# Mutating a minibinder against a clostridial DUF4143 protein

Target, a DUF4143 domain-containing protein from Clostridia: MNATQAEMKVLIAAISALRTPAIPGEYDIHQQIALALQQAQVDFTHEYRLGPRRRIDFRAGRIGIEVKKGRPVTSQLLTQLRKYLESEDLDGMIVVTQRAVNLPATIYGKPVYLLSLNRLWGVALP

Starting binder, 83 residues long: GNMILNPKNPEHLKIAEEVRKELLEKFGIKGFEILKAAFEKDDEELQLARFGISDYLIAFTKEKFGIEAENFVHQVIYYIISQ

The target site includes a helix bearing H30, Q31, A34, L35 and Q38, a loop running from D43 to E47, and a positively charged stretch containing R49, R53, R54 and R55. The binder meets it mainly through its N-terminal loop and helices 3 and 4. All structures and outcomes here are computed predictions, untested by experiment.

Mutations are always in the binder. Each design is built on and compared with the baseline, the best design so far, and its mutations carry forward only if it becomes the new baseline.

## Design 1: Q47L

Binder Q47, in helix 3, rests against target R53. What does leucine do here?

Result: Predicted affinity is about the same, and the baseline stays. L47 reaches target R53, R54 and R55, but binder E44 loses its salt bridge to R54, so gains and losses may cancel.

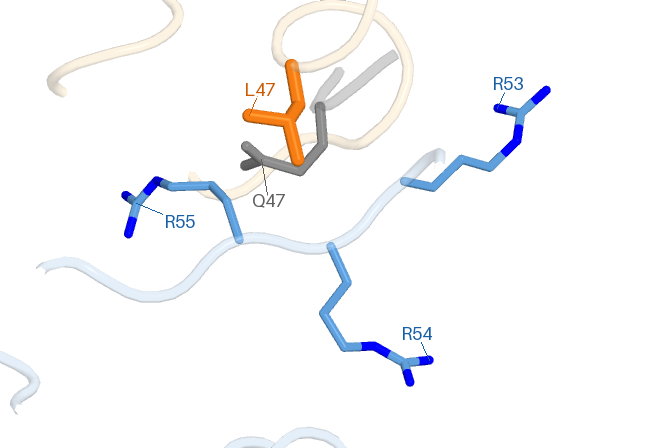
Q47L beside target R53, R54 and R55, with the old side chain gray, the new one orange and target residues blue. Here and below, any dashes link polar atoms that lie close in one sampled model; only those that persist from model to model count as bonds in the text.

## Design 2: D42A and Q75H

Binder loop residue D42 touches target Q80 and forms a salt bridge with K83. Binder Q75, in helix 4, grazes target Q31, A34, F44 and H46. How does mutating both affect the design?

Result: Predicted affinity decreases sharply. The binder cannot be placed reliably. A lost salt bridge or a crowding histidine could be responsible, but the pair does not separate them.

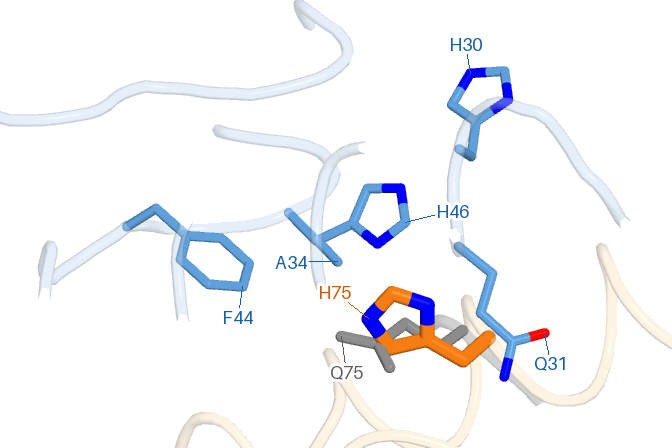
Q75H with target Q31, A34, F44 and H46.

## Design 3: I4E

I4, in the binder's N-terminal loop, nestles against target A34, L35 and Q38. What happens with glutamate?

Result: I4E is predicted to impair binding severely. No dependable bound arrangement emerges, probably because a charged group suits this largely nonpolar patch poorly.

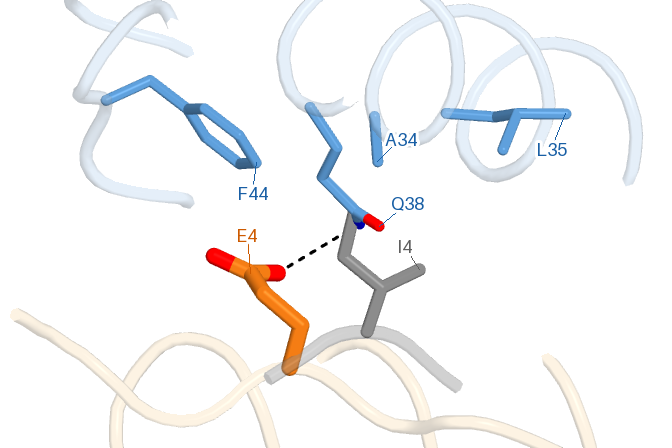
I4E with target A34, L35, Q38 and F44.

## Design 4: Q47Y and Q75K

Binder Q47 lies against target R53, while binder Q75 skims target Q31, A34, F44 and H46. What follows from tyrosine at 47 and lysine at 75?

Result: This is a far poorer predicted binder, with an uncertain position on the target. Added bulk or positive charge may interfere, though neither mutation can be singled out.

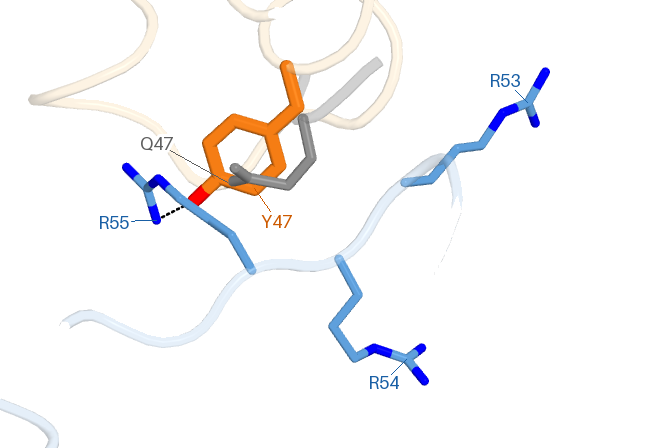
Q47Y with target R53, R54 and R55.

## Design 5: L5V

Binder loop residue L5 makes only slight contact with target Q31. What is the effect of the shorter valine?

Result: Predicted binding hardly changes, so L5 stays. V5 is just as loosely engaged with Q31, suggesting that this side chain contributes little. Salt bridges rearrange elsewhere without net benefit.

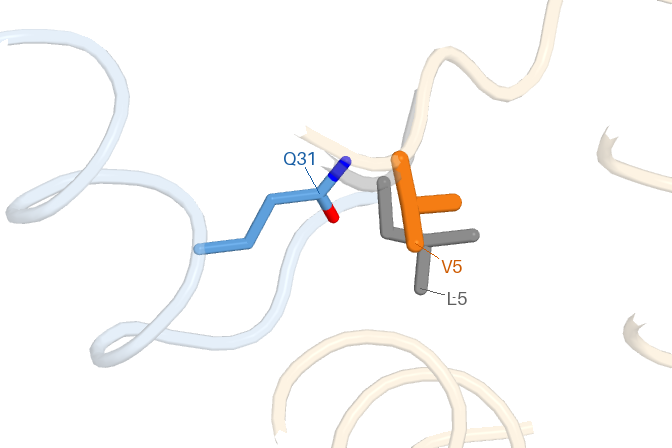
L5V with target Q31.

## Design 6: S54D

Binder S54, in helix 3, is just within reach of target R49. How does aspartate fare?

Result: Predicted affinity increases, and S54D enters the baseline. D54 still only brushes R49, so direct contacts do not explain the gain. Longer-range attraction to the target's arginines is a plausible cause.

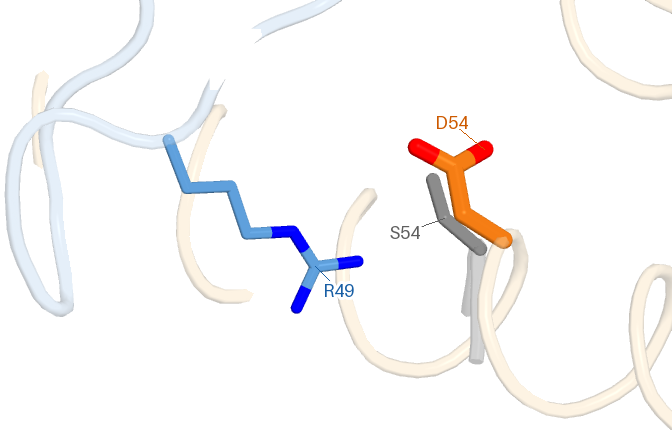
S54D with target R49.

## Design 7: H74Y

Binder H74, in helix 4, sits against target H46 and E47. What does tyrosine do in its place?

Result: The mutation is predicted to impair binding greatly. The complex is too uncertain to yield contacts; the larger ring may be hard to accommodate in this baseline.

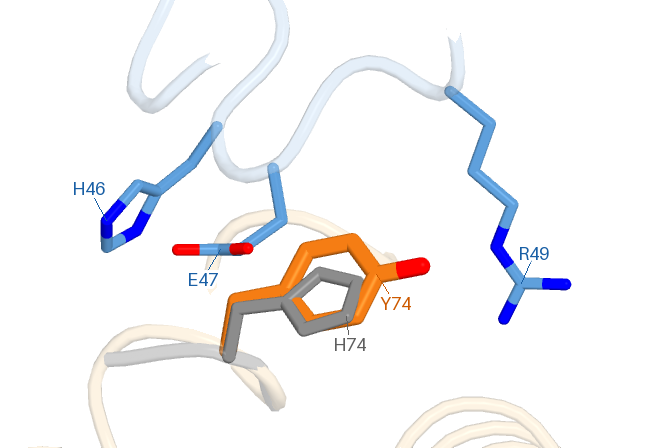
H74Y overlaid on the earlier design's pose, with target H46, E47 and R49.

## Design 8: N2G

Binder loop residue N2 hydrogen-bonds through its backbone to target Q38. It also bonds to target D43 and the V42 backbone, and touches F44. What happens without its side chain?

Result: Predicted affinity holds steady, and the baseline keeps N2. G2 retains only the backbone bond to Q38, which suggests that the other contacts are dispensable.

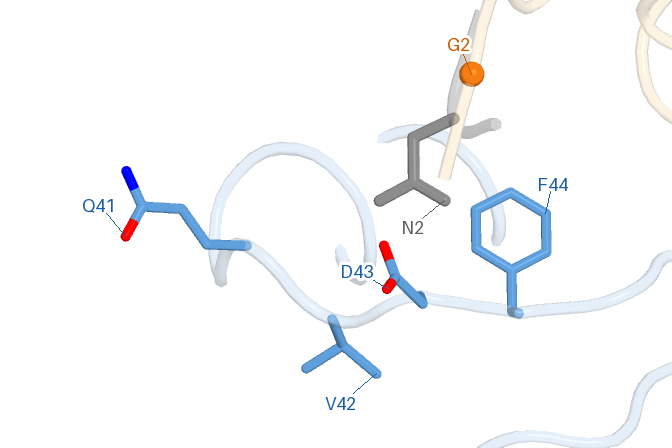
N2G with target Q41, V42, D43 and F44.

## Design 9: N71H and Y78F

In helix 4, binder N71 lies along target F44 to H46 and hydrogen-bonds to the backbone of F44 and H46. Binder Y78 touches target H30, H46 and E47, hydrogen-bonding to E47. How does this pair of mutations fare?

Result: The design is a much poorer predicted binder and has no reliable placement. Histidine may not reproduce asparagine's bonding geometry, and phenylalanine lacks tyrosine's hydroxyl; either could matter.

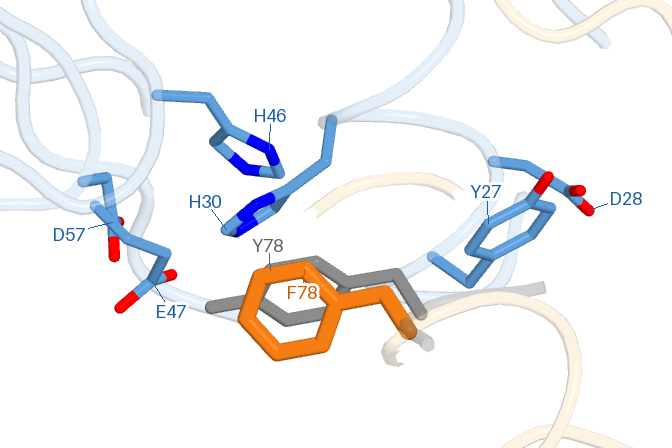
Y78F with target H30, H46 and E47.

## Design 10: H74L

The ring of binder H74 contacts target H46 and E47. What changes with leucine?

Result: Predicted affinity decreases steeply, leaving the bound orientation in doubt. A branched aliphatic side chain may be a poor substitute for a flat ring capable of hydrogen bonding.

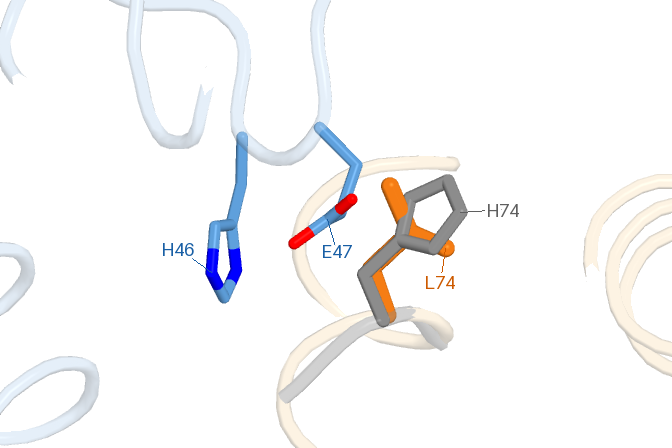
H74L overlaid on the earlier design's pose, with target H46 and E47.

## Design 11: Q75G

Binder Q75 makes glancing contact with target Q31, A34, F44 and H46. What does glycine do at this helical position?

Result: Q75G is predicted to improve binding and joins the baseline. G75 keeps only a faint contact with H46. Glycine usually destabilizes helices, but here less bulk may let helix 4 settle against the target.

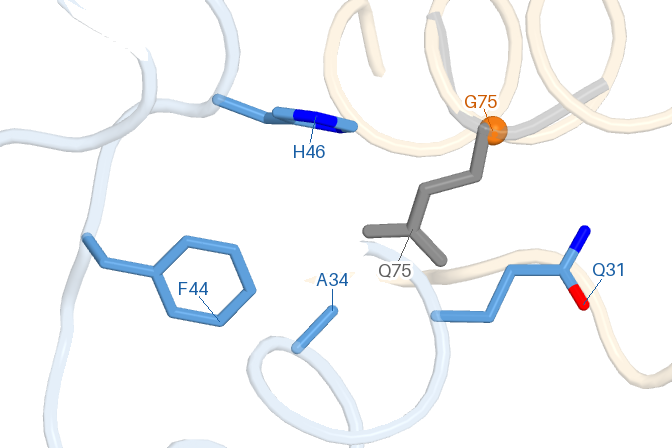
Q75G with target Q31, A34, F44 and H46.

## Design 12: K8L

In this baseline, binder loop residue K8 has no persistent contact with the target. What effect does leucine have?

Result: The design is an equivalent predicted binder, so K8 remains. L8 also forms no lasting contact, which probably explains the indifference.

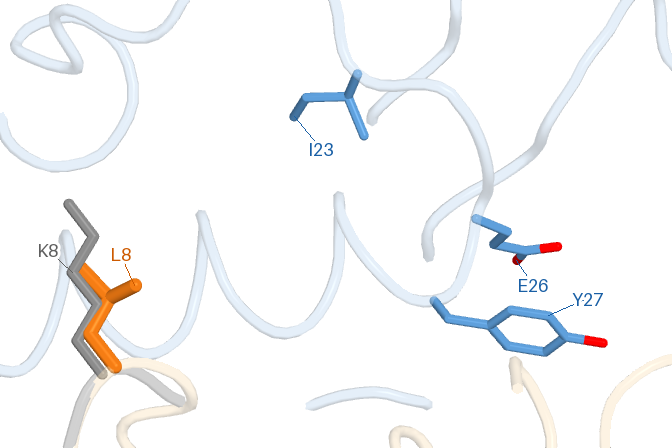
K8L with target I23, E26 and Y27.

## Design 13: N71D and Y78F

Binder N71 hydrogen-bonds to the target backbone at F44 and H46, and binder Y78 now leans on target H30. What comes of aspartate at 71 with phenylalanine at 78?

Result: Together they are predicted to impair binding heavily, and no trustworthy complex emerges. Aspartate lacks asparagine's hydrogen-bond donor and may break the backbone pairing, but Y78F could also contribute.

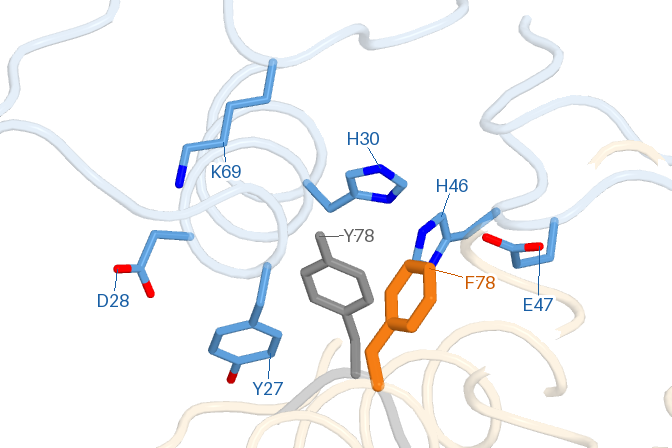
Y78F with target H30, H46 and E47.

## Design 14: D55K

Binder D55, in helix 3, forms a salt bridge with target R49. What does reversing its charge do?

Result: There is a large decrease in predicted affinity. K55 holds no stable target contact, and its positive charge is probably repelled by R49.

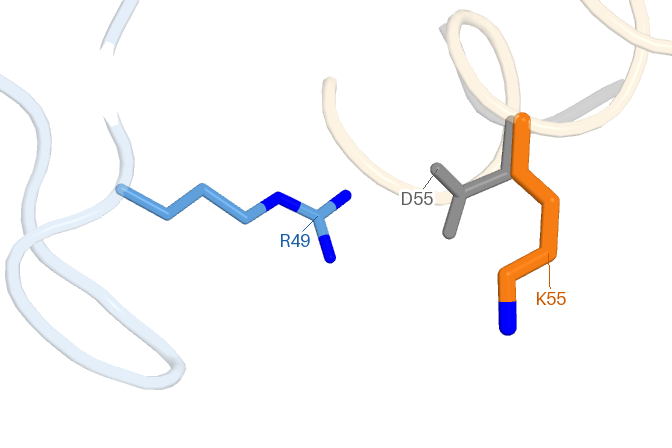
D55K with target R49.

## Design 15: E44Q and Y79R

Binder E44, in helix 3, touches target R53 and forms a salt bridge with R54. Binder Y79, in helix 4, grazes target Q31. What happens when both change?

Result: The pair makes a far poorer predicted binder. Q44 still touches R53 but loses the salt bridge, while R79 only skims target D28 and Q31. Both mutations make the binder more positive, which may be unfavorable at an arginine-rich site; their separate effects are unknown.

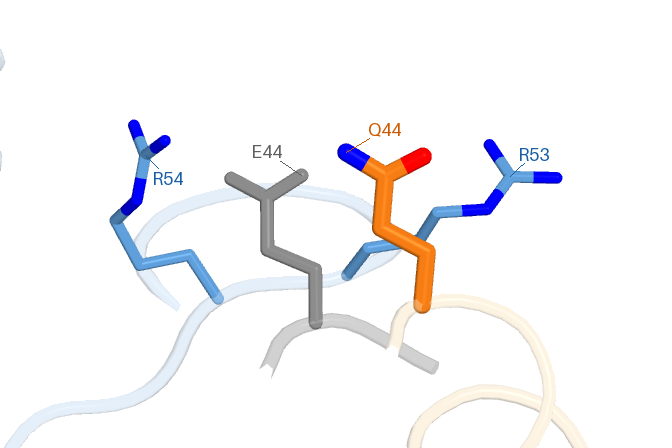
E44Q with target R53 and R54.

## Design 16: N71F

Binder N71 touches target F44 and bonds to the backbone of F44 and H46. How does phenylalanine compare?

Result: N71F is predicted to impair binding strongly. F71 contacts target Q31, A34, F44, H46 and F58, but the backbone hydrogen bonds vanish, the binder shifts, and its E44 loses the salt bridge to target R54. Broader packing apparently cannot replace well-aligned hydrogen bonds.

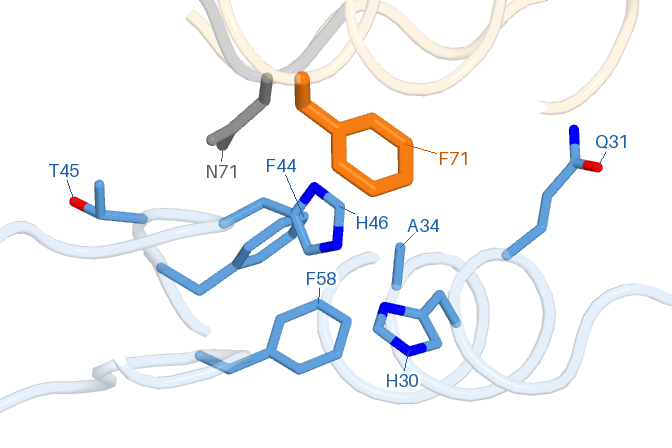
N71F with target Q31, A34, F44, H46 and F58.

## Design 17: K30E and H74Y

Binder K30, in helix 2, has no lasting target contact, while binder H74 rests on target H46 and E47. What do glutamate at 30 and tyrosine at 74 do together?

Result: This is a better predicted binder, and both mutations enter the baseline. Y74 keeps the H46 and E47 contacts and adds a hydrogen bond to target R49; E30 makes no consistent contact.

H74Y alone is strongly unfavorable in design 7, so context seems to matter. Q75G, acquired since, may make room for the ring, or K30E may help through overall charge. Neither new mutation can take sole credit.

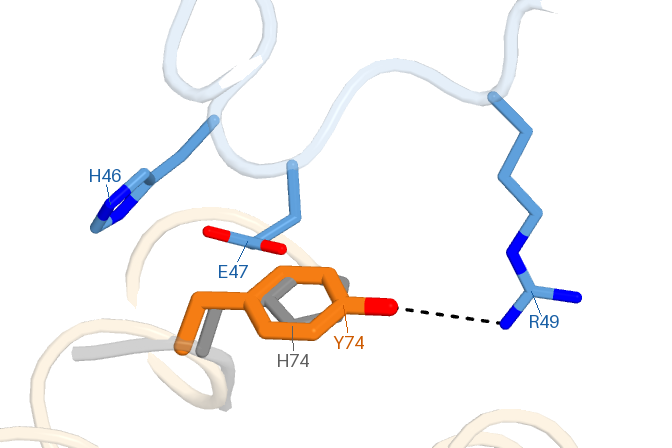
H74Y with target H46, E47 and R49.

## Design 18: R50V

Binder R50, in helix 3, forms a salt bridge with target E47 but also sits near the like-charged target R55. What does valine do here?

Result: Predicted affinity decreases greatly. V50 has no sustained target contact, the binder moves, and its E44 loses hold of target R53 and R54. The bridge to E47 probably positions helix 3 and outweighs any repulsion.

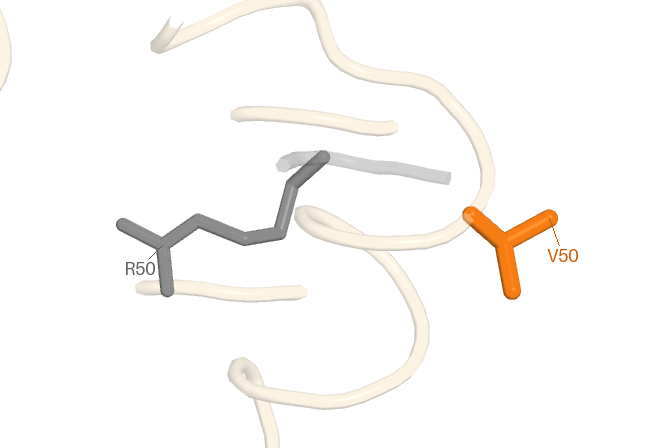
R50V, with the old binder overlaid on the new pose and no target residue near enough to draw.

## Design 19: D55N

Binder D55 pairs its negative charge with target R49. What happens with neutral asparagine?

Result: Predicted binding is essentially unchanged, and D55 stays. N55 hydrogen-bonds to R49, although binder L5 loses a backbone bond to target Q31. Taken with D55K, this suggests that R49 accepts a neutral polar partner here but not a positive one.

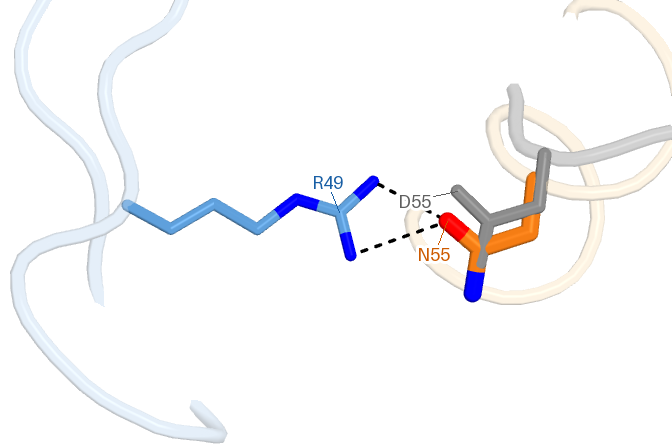
D55N with target R49.

## The final design: K30E, S54D, H74Y and Q75G

Design 17 is the best overall. It is a far better predicted binder than the start, and its interface is modelled with confidence.

Final sequence: GNMILNPKNPEHLKIAEEVRKELLEKFGIEGFEILKAAFEKDDEELQLARFGIDDYLIAFTKEKFGIEAENFVYGVIYYIISQ

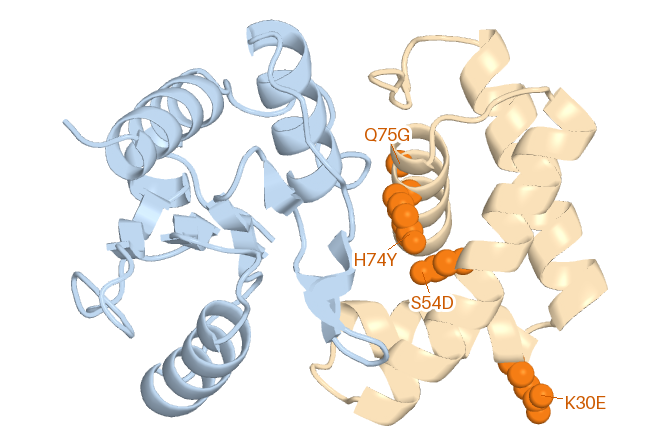
The final complex, with the target pale blue, the binder pale orange and the side chains that differ from the start as orange spheres.

## What this target wants from a binder

Against the target's A34 and L35, the predictions favor a nonpolar side chain such as binder I4. Along the target backbone at F44 and H46, they favor the small amide of binder N71, with glycine nearby at 75. Binder position 74 suits a ring with a polar group: histidine, or tyrosine in the presence of E30 and G75. Binder Y78 hydrogen-bonds to target H30 and E47 in the final model, though it is never mutated alone.

Around the target's arginines, the predictions favor aspartate at binder position 54 and a hydrogen-bond acceptor, aspartate or asparagine, at 55. Binder E44 and E45 supply salt bridges and L48 and F51 supply packing, although their individual worth is untested. Binder R50 is the positive charge to keep, as the partner of target E47.

Binder positions 2, 5, 8 and 47 tolerate the single mutations tried. The predictions disfavor glutamate at 4, positive charge at 55, a bulky ring at 71, leucine at 74 and loss of the salt bridge at 50.